Binder mutations against bacterial gluconokinase

The target is a bacterial gluconokinase.

Target sequence: MSQQANHNVYVVMGVSGCGKSTIGKRLAQRLNLPFYDADDFHPQANRDKMAAGQPLNDHDRQPWLETLAHNIQSWASAPEGGAVLACSALKRAYRDTLRSTPAVRFVLLVGSFELILSRMQQRSDHFMPATLLQSQFDTLETPGPPHDANDPAYHVAIGENPNHTVDRIIQAIDNEPHHD

Starting binder: EEEVELSEEDKEKMKRLGYILYDYERETGSGNLEEIKEVLLENGFSEEFIKKYKKRILNLIAFIYLFFN

The predicted pose of the binder on its target:
């Protein structure tokens, strides 16, 4: 980011239970950027399917991803632009669609299956079947490191304290080389 | 296996229940089962209905929670 032609859109990604919304909201606050949740952009047909307990397929996701890609371009180019978006973005093809501008930066929140499952089961009155979380991990196509030519992302381990996780994200962002 | 099969009469009730859970989770981000049960009771679902379809409702709660979190 040697010039400020566009403002960055940070996409906080990862499996369910990794803290995308909590971390995303706090990151947005720290960077003085708006926060958006990708799940708020689903068309009604997708919402109907999910309310019925039915998973989305790639046909269902395509118009949703295209809407997000369009908004990402708009957020990056606005005069007071930039944003933080929470989106699971588990597959490479989804991330490729969302990279609608060079200003997109993915942040993968990394946590083990055991850590995430135990936190959800211990801290929630909510029943969480291990098989549902496992399917998230099975779906994840892990992106490359921050300088990967094709599918870059910052990889940030989730900690006990959301503020420490946000500190690590900001440190990763600030340590990006600007000379090349 | 453990999910009770929905009668035709109860299919429409379960569909409405799903939207209530979806909206609740979208608005609150909460997985608190006691709060969810109170919301369902306030929306006209009986204790009997909730008990009868408990496994199905719990699976739906988990699915929707996972979607938003």

All structures and binding changes here are computed by a predictive model rather than measured.

Problem: In the starting binder, the first incumbent, L33 rests against target D125 and H126. What does the mutation L33I do?

Solution: Predicted binding is essentially unchanged, so the incumbent stays. I33 only grazes target D125 and F127, suggesting that the leucine's contacts matter little.

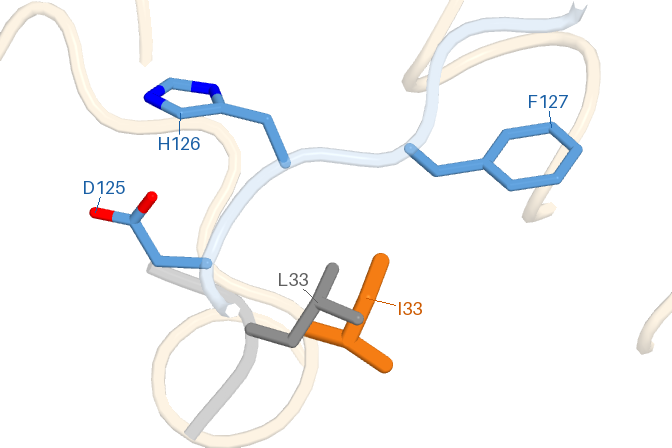
L33I beside target D125, H126 and F127, with the old side chain gray, the new one orange and target residues blue. Only one of the repeated predictions is pictured each time, with dashes for its possible hydrogen bonds; the description keeps to bonds found in a majority of the models.

Problem: F68, in the binder's third helix, lies against target D39. How does F68L fare?

Solution: It is predicted to boost binding and becomes the incumbent. L68 still meets target D39, while binder F67 trades that residue for target L56. The smaller leucine may let its neighbor settle better.

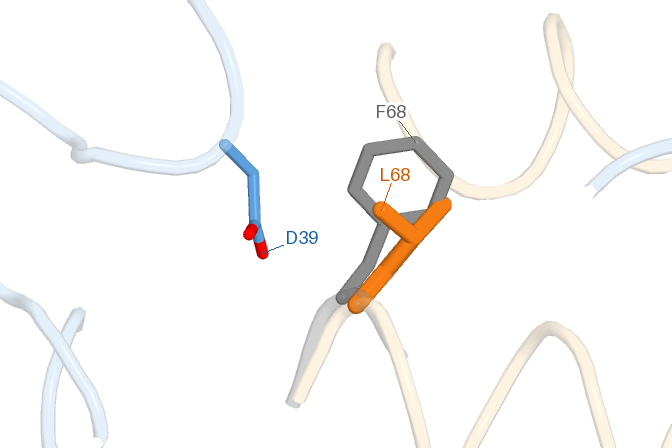
F68L beside target D39.

Problem: Binder I64 brushes target M50 and A51, and the terminal N69 shares a backbone hydrogen bond with target G17. What follows from I64F + N69L?

Solution: The mutant greatly underperforms in silico and is dropped. F64 meets target A51, but the G17 bond disappears, as does packing from binder L66 and F67 to target S16 and M50, respectively. Either mutation could be displacing the helix end.

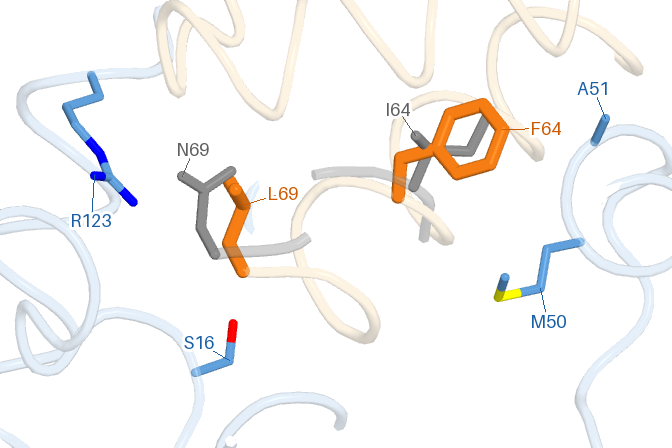
I64F + N69L with target S16, M50, A51 and R123.

Problem: Binder N32 skims target R123 and D125. Binder L66 contacts target S16, M120, M128 and L132. How does N32S + L66I compare?

Solution: The model finds little difference, and neither mutation is kept. I66 exchanges target M128 for Q136, S32 stays peripheral, and binder F67 loses target M50 and L56. Gains and losses may cancel.

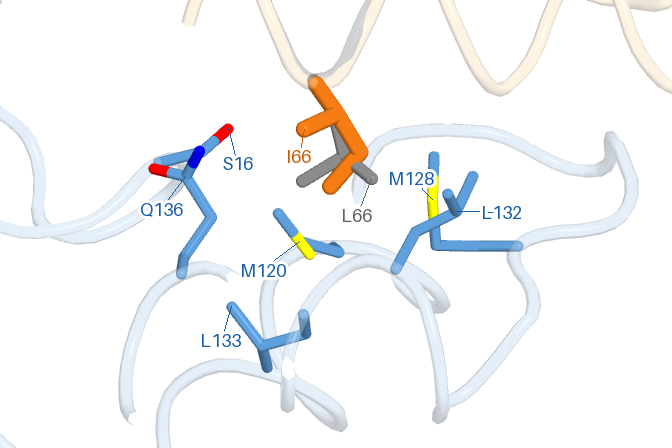
L66I with target S16, M120, M128, L132, L133 and Q136.

Problem: Binder L66 also hydrogen-bonds through its backbone to target S16. What happens with L66I alone?

Solution: This mutant is more likely to bind, by the model, and takes over. I66 keeps the bond and all of leucine's partners, adding target L133 and Q136. Branching nearer the backbone seems to suit this largely hydrophobic patch, a benefit N32S apparently masks in the preceding mutant.

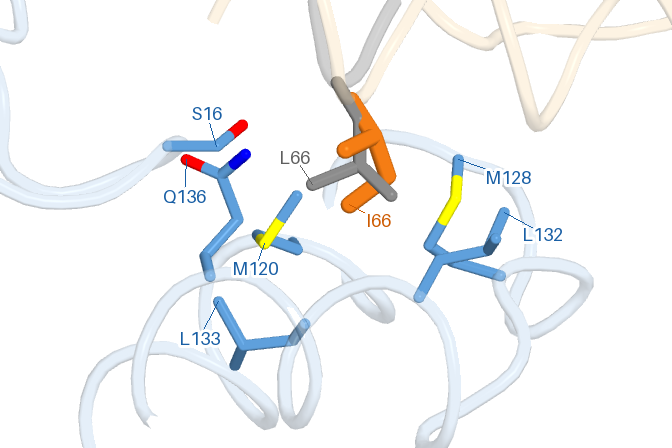
L66I amid target S16, M120, M128, L132, L133 and Q136.

Problem: Binder R26 forms a salt bridge with target D40, and binder I66 fills the patch around target L132. What does R26K + I66L do?

Solution: The pair is predicted to diminish binding and is discarded. K26 preserves the salt bridge, whereas L66 loses target M128, L133 and Q136. Given the result for L66I alone, the reversal is the likelier cause, though lysine may contribute.

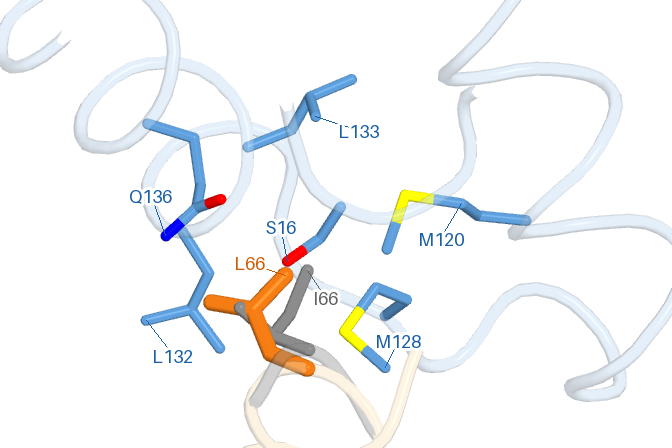
I66L with target S16, M120, M128, L132, L133 and Q136.

Problem: G31, in a binder loop, shares a backbone hydrogen bond with target R123. What is the effect of G31H?

Solution: It performs about equally in silico, and glycine stays. H31 only brushes target R123, S124 and D125. A new salt bridge from binder R26 to target D39 may help offset the lost bond and other lost contacts.

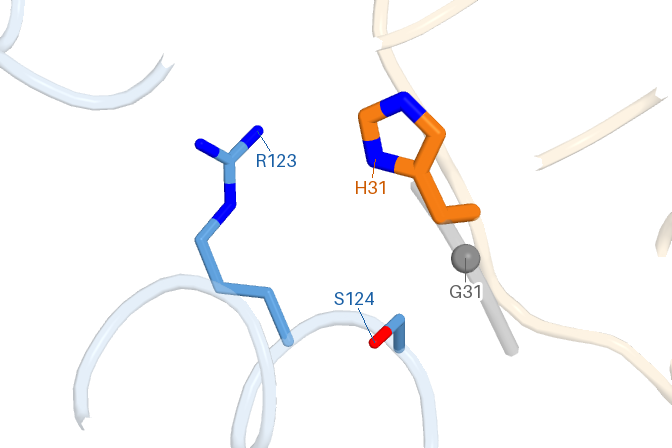
G31H near target R123 and S124.

Problem: Binder L58 leans on target F127, and binder F67 sits against target H42, M50 and L56. How does L58F + F67D fare?

Solution: By the model, binding becomes far less likely, so the incumbent stands. F58 meets target H126, D67 makes only glancing contacts, and binder F63 loses target M50. Placing a charge beside hydrophobic side chains is probably costly, although F67D is not tested alone.

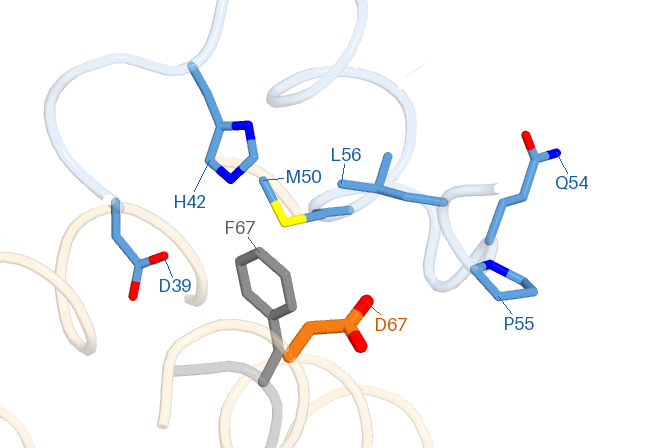
F67D with target D39, H42, M50, Q54, P55 and L56.

Problem: Binder F63 covers target M50, G53, Q54 and P55, a helical turn from where binder F67 meets target H42, M50 and L56. What comes of F63Y + F67M?

Solution: The mutant outperforms the incumbent in silico and replaces it. Y63 keeps its partners and adds a hydrogen bond to the backbone of target Q54, while M67 retains only target M50. The bond or methionine's flexibility might help, but their effects are not separated.

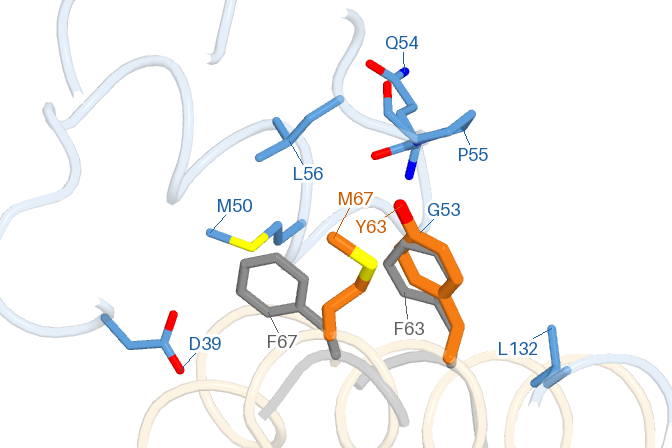
F63Y + F67M with target residues including M50, G53, Q54, P55 and L56.

Problem: Binder L33 now grazes target S124, and binder A62 nestles against target M128 and P129. What does L33T + A62H do?

Solution: Predicted binding diminishes, and both are set aside. T33 meets target H126, while H62 keeps alanine's partners and hydrogen-bonds to target H126 and the F127 backbone. These added contacts do not explain the decline.

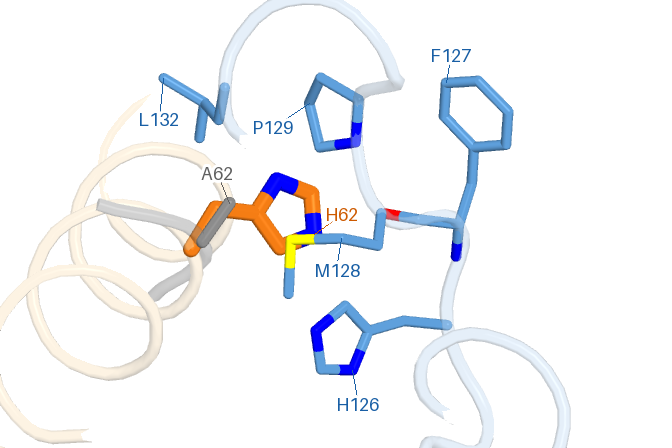
A62H with target H126, F127, M128, P129 and L132.

Problem: Binder N32 skims target R123 through D125, and binder L58 has no steady partner. Binder Y63 bonds to target Q54, and binder I64 brushes target M50 and A51. How does N32S + L58R + Y63F + I64L compare?

Solution: Together they are predicted to boost binding, and all are carried forward. L64 settles against target M50, F63 keeps its packing without the hydrogen bond, and S32 and R58 make only light contact. Leucine's fit and its preference for helices may help, though no mutation is isolated. The tyrosine hydroxyl appears dispensable.

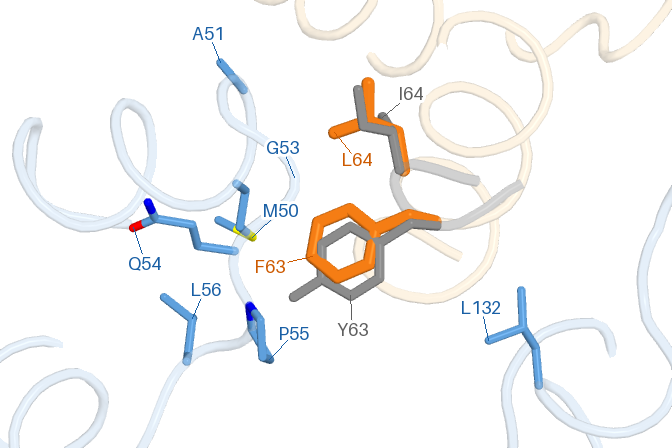
Y63F + I64L with target residues including M50, A51, G53, Q54 and P55.

Problem: Binder S32 lightly touches target R123 and D125, and binder L60 skims target M50 through G53. Binder I66 contacts target S16, M120, L132 and Q136, and binder L68 meets target D39 and M50. What follows from S32K + L60I + I66V + L68I?

Solution: This mutant is much less likely to bind, by the model, and is rejected. K32 reaches target R123 and I60 stays marginal. V66 loses packing with target S16 and Q136, I68 only grazes target D39, and binder M67 loses target M50 and L56. Looser packing at the helix end is a plausible cause.

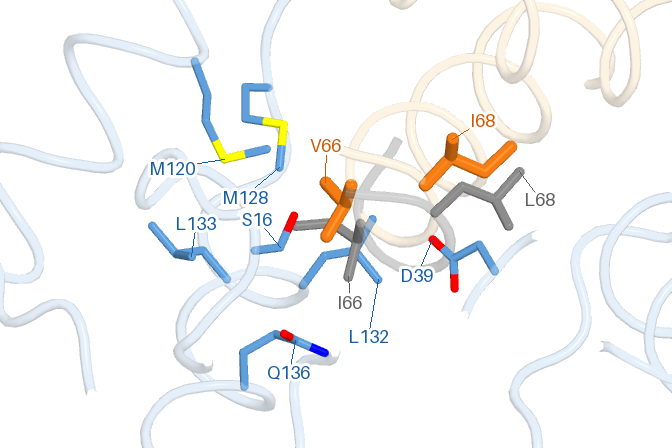
I66V + L68I with target residues including S16, D39, M120, L132 and Q136.

Problem: Binder Y19 hydrogen-bonds to target D48, and binder R26 forms salt bridges with target D37 and D40. Binder Y65 lies against target M120, R123 and M128, and binder L68 against target D39 and M50. What does Y19K + R26D + Y65K + L68F do?

Solution: It is predicted to diminish binding sharply, leaving the incumbent in place. K19 loses the hydrogen bond, D26 sits near the like charge of target D40, K65 keeps only target M128, and F68 only target D39. Repulsion and lost aromatic packing probably both contribute.

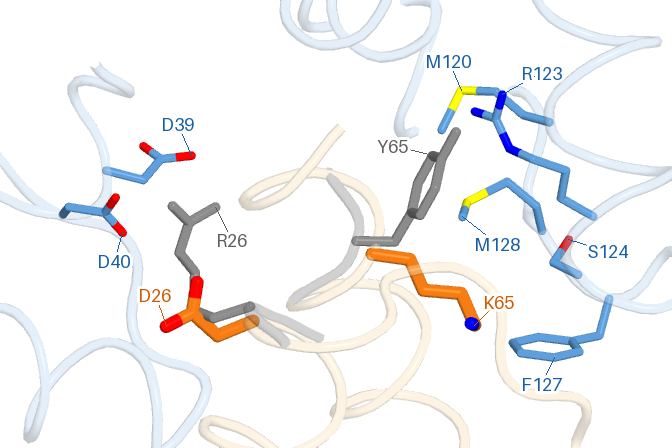
R26D + Y65K with target residues including D39, D40, M120, R123 and M128.

Problem: Binder Y22 rests on target R47 and M50, binder S32 and L33 brush the target loop around D125, and binder I66 sits against target M120 and L132. How does Y22A + S32A + L33M + I66E fare?

Solution: It underperforms severely in silico and is not kept. The model cannot place this binder reliably, so its contacts are unknown. Removing an aromatic ring and putting a charge into a hydrophobic patch are both reasonable suspects.

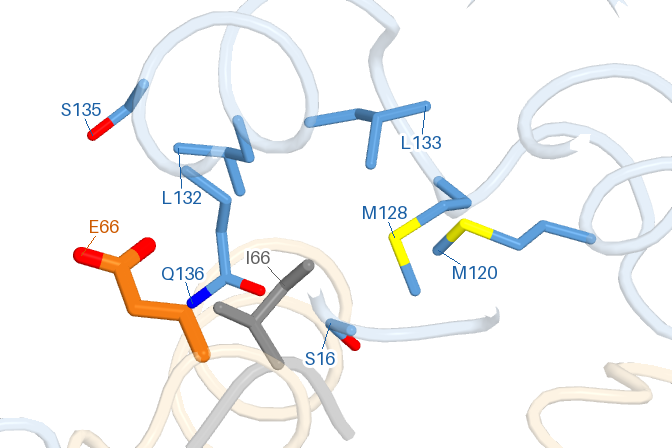
I66E with target residues including S16, M120, M128, L132 and Q136.

Problem: Binder R26 pairs with target D37 and D40, and binder A62 touches target M128. Binder Y65 hydrogen-bonds to target R123, and the backbone of binder N69 to target K20. What comes of R26L + A62K + Y65Q + N69T?

Solution: The model makes binding far less likely, and the incumbent holds. L26 cannot form salt bridges, Q65 trades tyrosine's contacts for a hydrogen bond to target S124, and T69 loses the terminal bond. K62 bonds to the backbone of target F127, apparently too little to compensate.

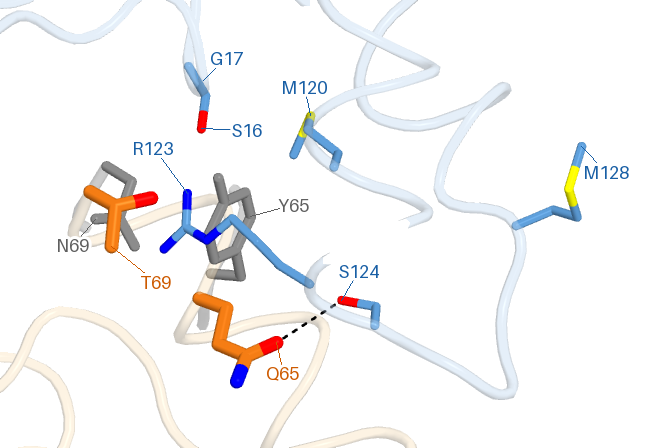
Y65Q + N69T with target S16, G17, M120, R123, S124 and M128.

Problem: Binder L33 makes glancing contact with target D125 and F127. What does L33I do in this incumbent?

Solution: Predicted binding stays about level, and leucine remains. I33 and binder R58 both settle against target F127, which suggests that extra contact there adds little.

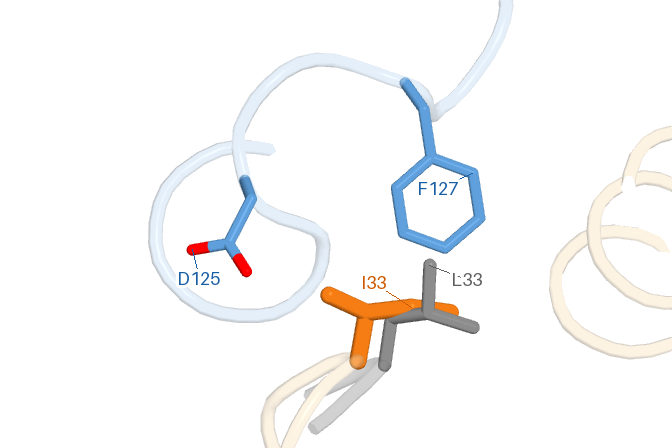
L33I near target D125 and F127.

The best design overall carries N32S + L58R + I64L + L66I + F67M + F68L. It far outperforms the starting binder in silico, and its interface is predicted with confidence.

Final binder: EEEVELSEEDKEKMKRLGYILYDYERETGSGSLEEIKEVLLENGFSEEFIKKYKKRIRNLIAFLYIMLN

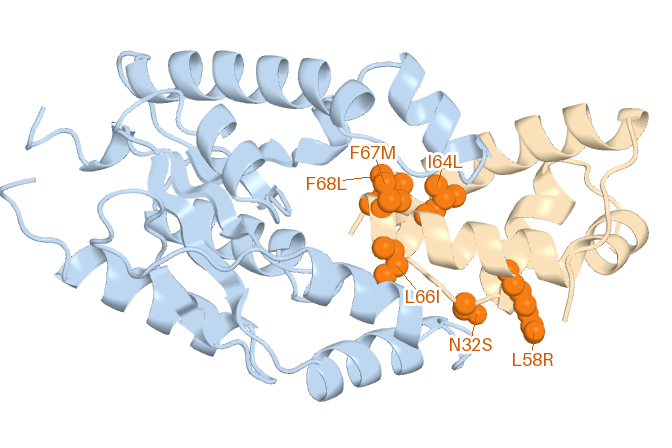
The whole final complex, with the target pale blue, the binder pale orange and side chains that differ from the start as orange spheres.

The predictions favor a binder whose third helix presents hydrophobic side chains to two target patches. F63, L64, M67 and L68 gather around target M50, while A62, Y65 and I66 cover the patch formed by target M120, M128 and L132. The clearest preferences, each shown by a single mutation, are isoleucine over leucine at binder position 66 and leucine over phenylalanine at 68. Position 63 accepts phenylalanine or tyrosine.

On the binder's first helix, the favored design keeps tyrosines at 19 and 22, beside target D48 and R47, and a positive residue at 26 facing target D37 and D40. Binder positions 31 and 33 tolerate the single mutations tried.

The predictions argue against charges at binder positions 65 to 67, an acidic or nonpolar residue at 26, large polar residues at 62, loss of the interface tyrosines, phenylalanine at 64, valine at 66, isoleucine at 68 and replacing N69. Each of these cautions rests on mutants with several mutations, so individual blame remains uncertain.